# Antibody Fv substitutions against an FeS cluster biogenesis domain-containing protein

The surface this antibody Fv covers is a short helix and the loop after it, bordered by strands and a neighbouring loop. It belongs to an FeS cluster biogenesis domain-containing protein from Bacillales.

Target: MQIIFSQAASDRIKPYLEDGEKKLKLLHDTEDCGCVVSGVPALQLINEPSVDDKLAHGESFDYYYEPRHEIYYEPQLKIDFDAKKSSFSLKSDSQIYTLHLRFLTKGSAQ

Starting Fv: VH: QITLKESGPTLVKPTQTLTLTCTVSGFSLADNIINWIRQPPGKALEWLGVIYTGGDTDYNAAFMSRLTITKDNSKNQVVLTMNNMDPVDTATYYCARIAKGKGGGIGMYWGQGTLVTVSS VL: DIQMTQSPSSLSASVGDRVTITCKASQDVSRRLAWYQQKPGKAPKLLIYDATKRETGVPDRFSGSGYGTDFTFTISSLQPEDIATYFCQQLGKLPFTFGQGTKLEIK

A model of the two together, with the target as the first chain:
């Protein structure tokens, strides 16, 4: 699975990663969002990857994901940022996963 | 033309190791997720495990101790190895590709299947 | 594990009839449900994915509905070639699990 970040998205994310302490994860949230859906994608800042997290080397950023969630996503994804709406999007060439991709910046990973 | 074809022995003796090969065509294993499923005669389908694009695996807990799934992307092959076969493991074995449709919908495209009989 | 309970286990109907088959998941699987057709000695064929969407080449008489735990598969006008076993599969959580199937026969 590969994620391509647009320039707008990269510019928005990069400041959070500059000190080297935070890492980026594509979260497939199956729990707390009141999910009517079996999982909701989000971008998450984490301190340390868990045992279930796998490192992927993206063109713009390295990021983590859980391999068991890969089945819900196409092989190549694009993350963009809409400055007017202050909102990230997650898409592929064939579909829109969400126009309101959450960016979770609070340190939930301990 | 997308195809999956299972091959291997049709008869295995109890305690032996089963090795099945899924040969794929019309898509890249580097970009696709492959599952193994079996159907015992007259019974419901049982999901055995999955191999992801990067080579990581997950297994059904009921089979985890004796099941290994591996792949070779350059050969277009996914291999199922199942140790310590027993007559209750008699089933038709399928490999299947995760199919992704509009809106991120998922299903499976199945191979033709191969019957494996476990008998002395 | 998420149990899939499918009903009825068998069904006999006439050509032109509307046929309805249900699956109930023991836990919420959202839209992650597929319906398959399996003819004797053949591999399952994908008909419906994401609970409601027809796979390419599947006739319009086949449809699916539902969300969460309760799902319905419908053949609007049964044809002779629709004799098969039909079953659902949830793809929301590992291990992926299947309904036991509904054997459909023509009267």
């Amino acid at each position: 699975m590969q994620i391509i970040f647009s320039q707008a998205a990269s510019d928005r994310i990069k400041p959070y990663l500059e000190d080297g302490e935070k890492k980026l994860k594509l979260l497939h949230d199956t729990e707390d969002c009141g999910c009517v859906v079996s999982g909701v994608p989000a971008l998450q800042l984490i301190n340390e990857p868990s045992v279930d997290d796998k490192l992927a080397h993206g063109e713009s950023f390295d990021y983590y994901y859980e391999p068991r969630h890969e089945i819900y996503y196409e092989p190549q994804l694009k993350i963009d940022f809409d400055a007017k709406k202050s909102s990230f999007s997650l898409k592929s060439d064939s579909q829109i996963y969400t126009l309101h991709l959450r960016f979770l910046t609070k340190g939930s990973a301990q | 033309q997308i195809t999956l074809k299972e091959s291997g022995p049709t008869l295995v003796k109890p305690t032996q190791t089963l090795t099945l090969t899924c040969t794929v065509s019309g898509f890249s294993l580097a970009d696709n997720i492959i599952n193994w499923i079996r159907q015992p005669p007259g019974k419901a389908l049982e999901w055995l495990g999955v191999i992801y694009t990067g080579g990581d695996t997950d297994y059904n807990a009921a089979f985890m101790s004796r099941l290994t799934i591996t792949k070779d992307n350059s050969k277009n092959q996914v291999v199922l190895t199942m140790n310590n076969m027993d007559p209750v493991d008699t089933a038709t074995y399928y490999c299947a590709r995760i199919a992704k449709g509009k809106g991120g919908g998922i299903g499976m495209y199945w191979g033709q299947g191969t019957l494996v009989t476990v008998s002395s | 594990d998420i149990q899939m309970t499918q009903s009825p286990s068998s069904l006999s109907a006439s050509v032109g009839d509307r046929v309805t088959i249900t699956c109930k998941a023991s836990q919420d699987v959202s839209r992650r449900l597929a319906w398959y057709q399996q003819k004797p000695g053949k591999a399952p064929k994908l008909l419906i994915y994401d609970a409601t969407k027809r796979e390419t080449g599947v006739p319009d008489r086949f449809s699916g509905s539902g969300y969460g735990t309760d799902f319905t598969f419908t053949i609007s006008s049964l044809q002779p070639e629709d004799i098969a076993t039909y079953f659902c599969q949830q793809l929301g959580k590992l291990p992926f699990t299947f309904g036991q199937g509904t054997k459909l026969e023509i009267k």

All structures and binding effects here are computed, with none measured experimentally. Binder residues are labelled HC (heavy chain) or LC (light chain), and unlabelled residues are the target's. Numbering runs sequentially along each chain.

At the start, HC I33, HC I106 and LC F96 gather around target I71, while CDR-H2 faces K54, P67, R68 and E70. The light chain meets Y72, and CDR-H3 reaches Q95. Each design is built on and compared with the working design, meaning the best so far.

## HC Y52M and LC S30Y

The predicted effect of HC Y52M with LC S30Y on affinity is detrimental. In the starting Fv, HC Y52 lies against P67, R68 and E70, and LC S30 touches V37. The variant cannot be placed reliably, so its contacts are unknown. A flexible methionine may cover the helix less well than a ring, or tyrosine may crowd V37. The starting Fv remains the working design.

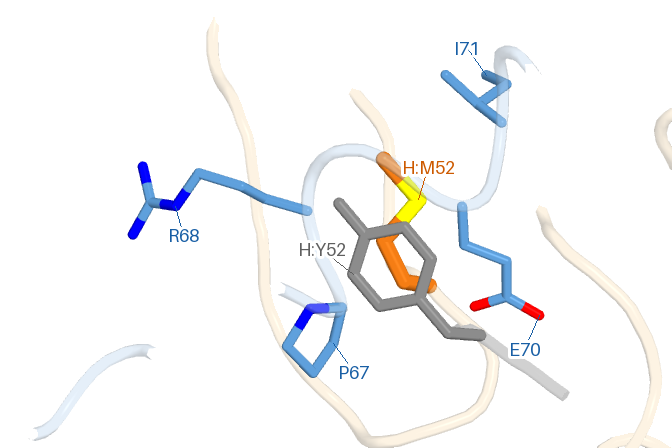
HC Y52M, with the old side chain gray, the new one orange, and target P67, R68, E70 and I71 blue. Only one of the repeated predictions is pictured each time, with dashes for its possible hydrogen bonds; only those that persist from model to model count as bonds in the text.

## HC G54A and HC G104L

HC G54A and HC G104L, in CDR-H2 and CDR-H3, strengthen predicted binding. HC 54 trades a backbone hydrogen bond to target K54 for packing against it. HC 104 gives up its backbone bond to Q95 and rests its new leucine on Y72, Y73 and Y97.

Elsewhere, the HC G101 backbone picks up a bond to Q95, HC Y52 loses contact with E70, and LC G92 loses its backbone bond to Y72. Covering the tyrosines with a nonpolar side chain is a plausible source of the gain, though the alanine may contribute too. Both substitutions carry forward.

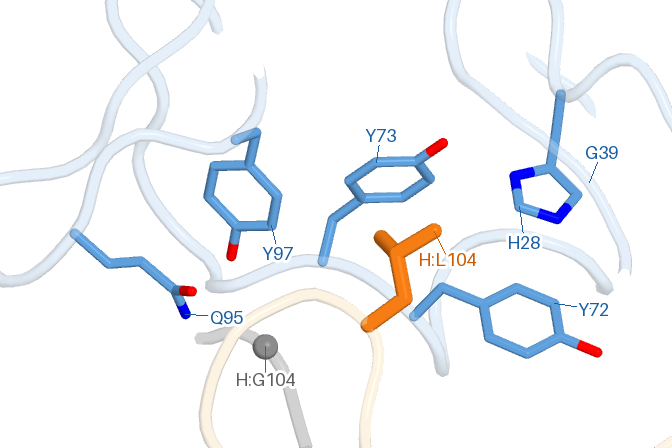
HC G104L among target Y72, Y73, Q95 and Y97.

## HC I98F and HC L104Y

Per the model, HC I98F with HC L104Y probably lowers affinity sharply. Beforehand, HC I98 touches I71 and HC L104 sits against the tyrosine cluster. No dependable pose emerges afterwards. Both substitutions put larger, rigid rings where aliphatic side chains already fit, so crowding is a reasonable guess. Neither is kept.

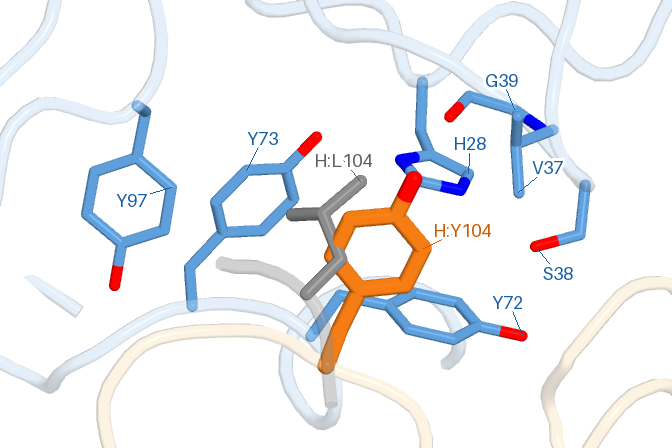
HC L104Y, overlaid on the earlier pose, near target Y72, Y73 and Y97.

## HC K100W and HC G103W

The HC K100W and HC G103W variant is expected to be less able to bind the target. HC K100 contacts I71 and Y73 and hydrogen-bonds to the Y73 backbone, whereas tryptophan lies along Y73, E74 and P75 without that bond. HC 103 loses its backbone bond to Q95 and only grazes S94.

LC R32 gains a bond to the I71 backbone, but HC I98 leaves I71, HC L104 leaves Y72, and HC G101 no longer bonds to Q95. The added bulk seems to unseat CDR-H3, and the working design stays as it is.

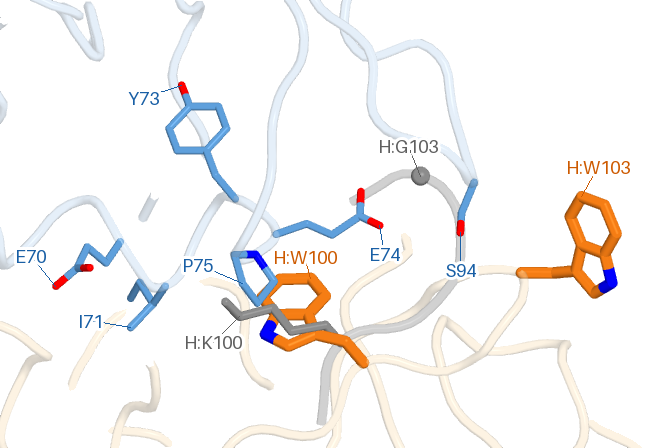
HC K100W and HC G103W near target Y73, E74, P75 and S94, with the old binder overlaid on the new pose.

## HC T53K and LC R31T

Predicted affinity after HC T53K and LC R31T is greatly reduced. HC T53 sits against E70 and hydrogen-bonds to both it and the M1 backbone, while LC R31 has no consistent target contact. The variant's placement is uncertain. Lysine near a glutamate sounds attractive, but it may be too long to reproduce threonine's close hydrogen bonds. An indirect cost from LC R31T is also possible, and both are dropped.

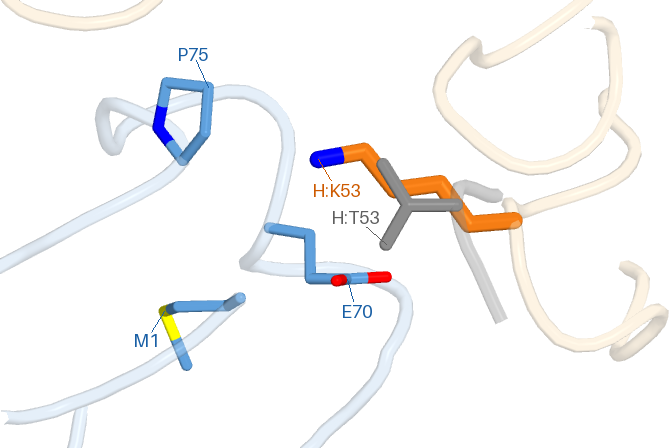
HC T53K beside target M1, E70 and P75.

## HC I106Q and LC G92R

HC I106Q with LC G92R deserves a look because it severely impairs modelled binding. HC I106 lies against I71 and Y72, and LC G92 just brushes Y72. With no trustworthy new pose, the likely explanations are a polar amide on a nonpolar patch, a long arginine where little room is available, or both. The pair is set aside.

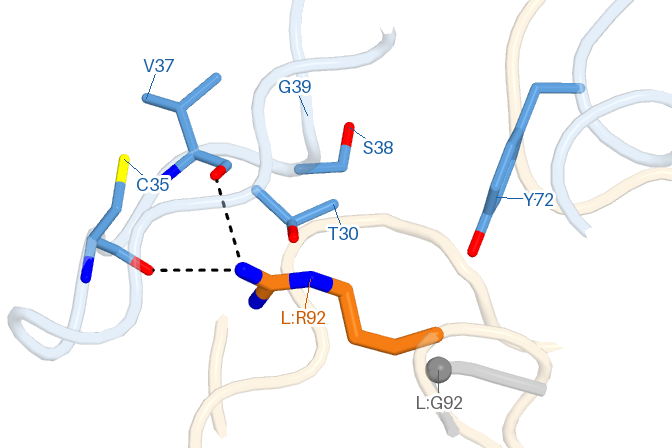
LC G92R near target V37, S38, G39 and Y72.

## HC D56K and LC S30I

The computed effect of HC D56K with LC S30I on affinity is strongly detrimental. HC D56 forms a salt bridge with target K54 and also touches P67, while LC S30 meets V37. The new contacts cannot be assigned, but reversing the charge would be expected to turn attraction to K54 into repulsion. The isoleucine's share is unknown, and neither substitution carries forward.

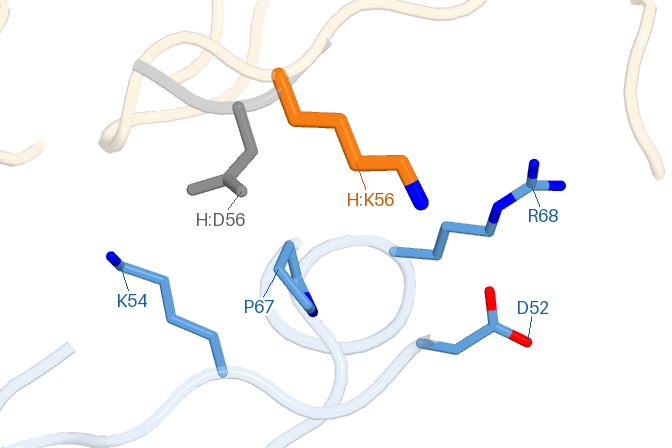
HC D56K with target D52, K54, P67 and R68.

## HC A54N and HC K102Q

HC A54N and HC K102Q, both introducing amides, greatly weaken predicted binding. HC A54 rests against target K54, and HC K102 only skims Q95. The variant has no clear binding position, and these modest contacts do not explain so large a loss. The working design is unchanged.

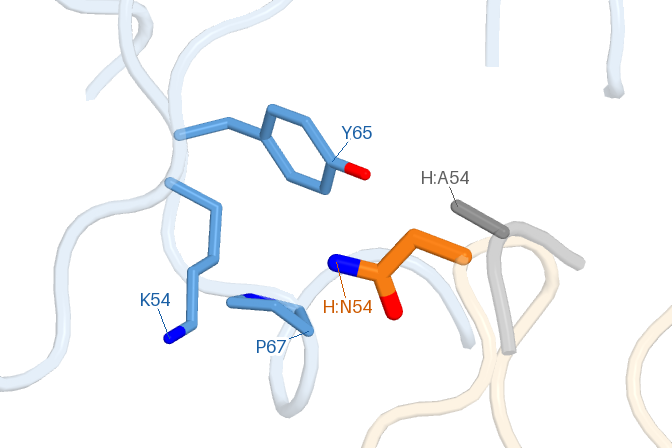
HC A54N beside target K54, Y65 and P67.

## HC Y52F and LC G92A

According to the model, HC Y52F with LC G92A probably lowers affinity by a wide margin. In the working design, HC Y52 covers P67 and R68, and LC G92 sits at the edge of Y72. Removing a hydroxyl and adding a methyl look mild, yet no reliable complex results. The hydroxyl may matter, or CDR-L3 may need glycine's backbone freedom, but the contacts do not settle it. Both are dropped.

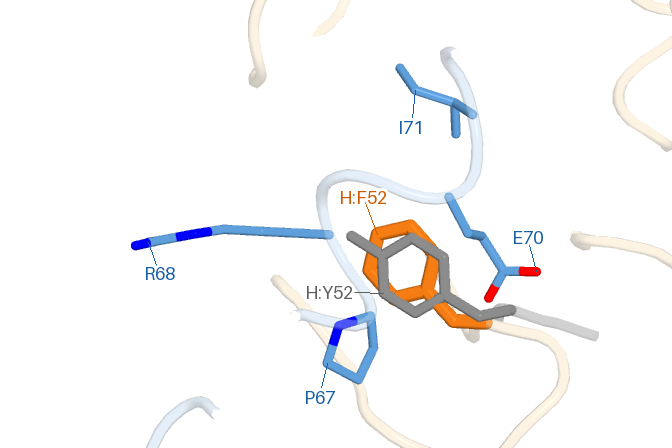
HC Y52F with target P67, R68, E70 and I71.

## HC D56P and HC G103A

HC D56P with HC G103A is predicted to leave the Fv far less able to bind. Proline removes the charge that pairs HC D56 with target K54 and constrains the backbone. Alanine could distort the turn that lets HC G103 bond to Q95. Either could account for the loss, since the new pose is too uncertain to tell. Neither is retained.

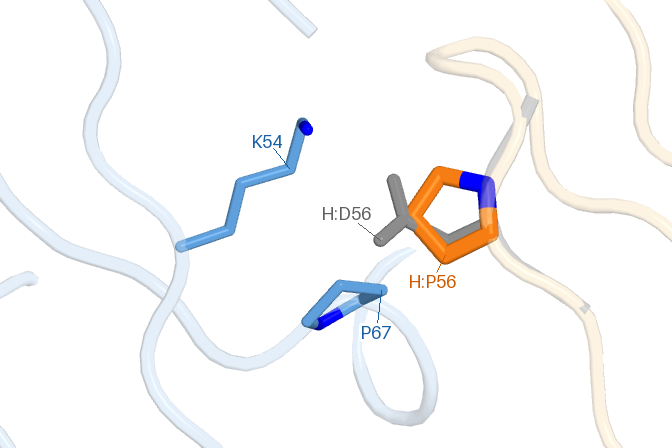
HC D56P, overlaid on the earlier pose, near target K54 and P67.

## HC Y52Q and HC T53L

Modelled affinity after HC Y52Q and HC T53L is much reduced. The pair removes the ring covering P67 and R68 along with the threonine that bonds to M1 and E70. No convincing placement is found, plausibly because CDR-H2 loses packing and polar anchoring together. The working design stands.

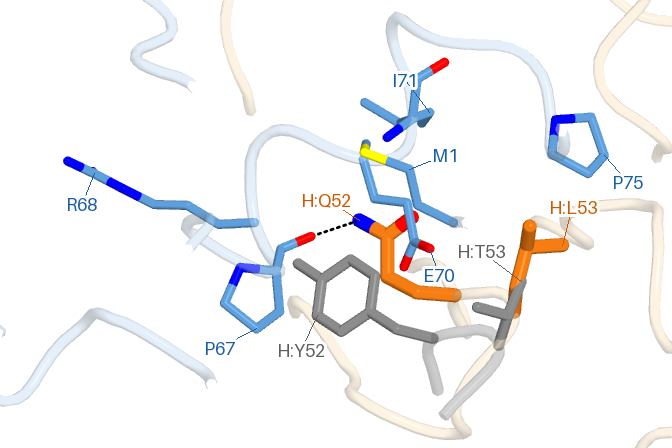
HC Y52Q and HC T53L near target M1, P67, R68 and E70.

## HC L104M and LC R32Y

HC L104M with LC R32Y deserves a look because it improves modelled binding. Methionine keeps the contacts with Y72, Y73 and Y97 and also reaches P41. LC Y32 lies against Y72, as the arginine does before it. LC G92 regains its backbone bond to Y72, while HC G101 loses its bond to Q95.

An unbranched, flexible chain may fit further among the tyrosines, and an aromatic partner may suit Y72 better than a charged one. Their contributions cannot be separated, and both join the working design.

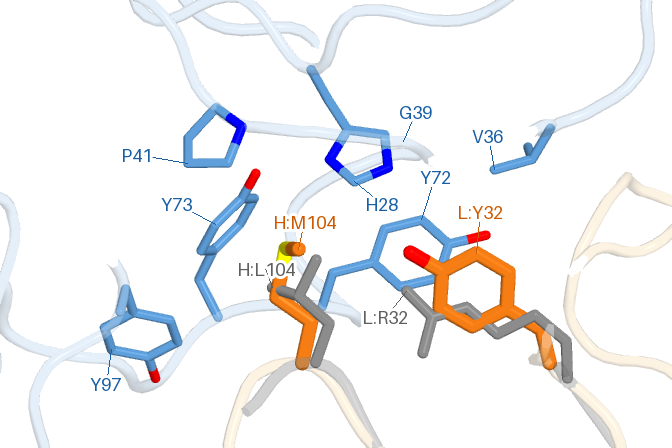
HC L104M and LC R32Y among target H28, P41, Y72, Y73 and Y97.

## HC K102E and HC I106V

Per the model, HC K102E with HC I106V probably boosts affinity. The contacts offer no clear reason: HC 102 still only skims Q95, and HC 106 still meets I71 and Y72. Valine may fit more comfortably while staying nonpolar, or the charge reversal may help at longer range. Both carry forward.

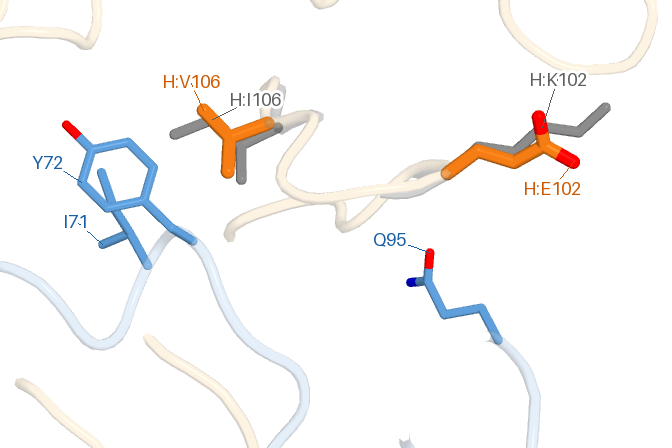
HC I106V and HC K102E with target I71, Y72 and Q95.

## LC Y32F and LC F96Y

LC Y32F and LC F96Y, in CDR-L1 and CDR-L3, leave predicted binding about as it is. In the current working design, LC Y32 hydrogen-bonds to H28 and touches G39 and Y72. Phenylalanine keeps only the Y72 contact, and LC S30 loses a bond to S38. LC 96 meets I71 with either ring. Ring packing may matter more than those hydrogen bonds, unless the substitutions offset each other. Neither is adopted.

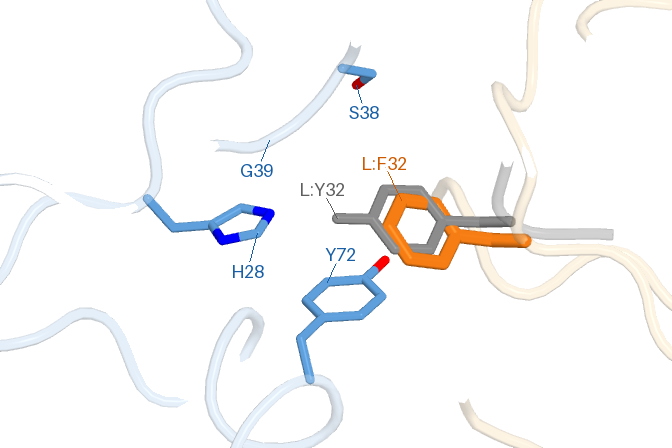
LC Y32F near target H28, S38, G39 and Y72.

## HC Y52Q and HC V106W

The HC Y52Q and HC V106W variant is expected to bind far less well. At this stage HC Y52 covers P67, R68 and E70, and HC V106 fits against I71 and Y72. The variant cannot be positioned with confidence. Glutamine removes a broad packing surface, and tryptophan may overfill a site that accommodates valine or isoleucine. Both are discarded.

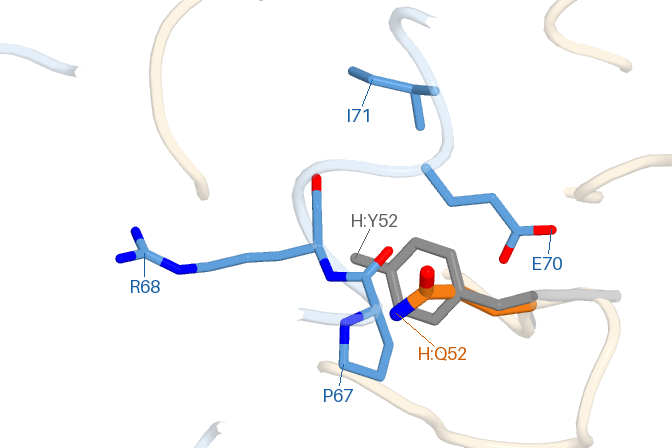
HC Y52Q, overlaid on the earlier pose, beside target P67, R68, E70 and I71.

## What this target wants from a binder

The best design overall carries HC G54A, HC K102E, HC G104M, HC I106V and LC R32Y. It has a confidently modelled interface and is predicted to bind far better than the start.

Final Fv: VH: QITLKESGPTLVKPTQTLTLTCTVSGFSLADNIINWIRQPPGKALEWLGVIYTAGDTDYNAAFMSRLTITKDNSKNQVVLTMNNMDPVDTATYYCARIAKGEGMGVGMYWGQGTLVTVSS VL: DIQMTQSPSSLSASVGDRVTITCKASQDVSRYLAWYQQKPGKAPKLLIYDATKRETGVPDRFSGSGYGTDFTFTISSLQPEDIATYFCQQLGKLPFTFGQGTKLEIK

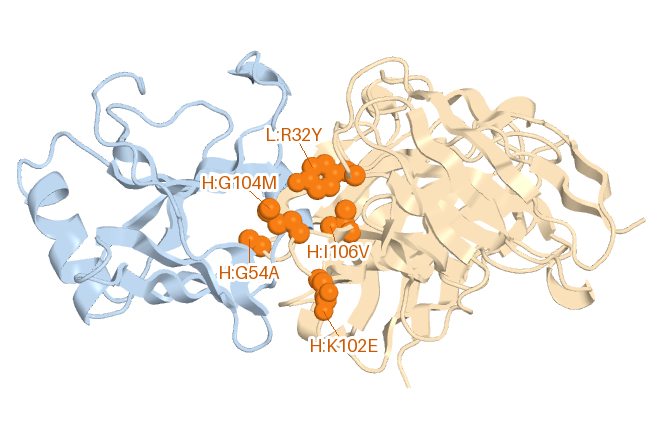
The whole final complex, with the target pale blue, the binder pale orange and side chains that differ from the start as orange spheres.

The predictions favor closely fitted nonpolar contacts around target I71 and Y72: isoleucine at HC 33 and HC 98, a compact valine at HC 106, and aromatic rings at LC 32 and LC 96. At HC 104, they favor a flexible hydrophobic side chain reaching P41, Y72, Y73 and Y97.

Around that core, they favor HC Y52 against the helix, HC T53 bonding to E70, an acidic HC 56 opposite target K54, and HC K100 bonding to the target backbone. Glycine looks safest at HC 103 and LC 92, where the backbone makes the bond.

Because the substitutions come in pairs, these preferences for single positions are inferences. On that basis, the predictions argue against bulky aromatics in CDR-H3, a polar residue at HC 106, and lysine at HC 53 or HC 56.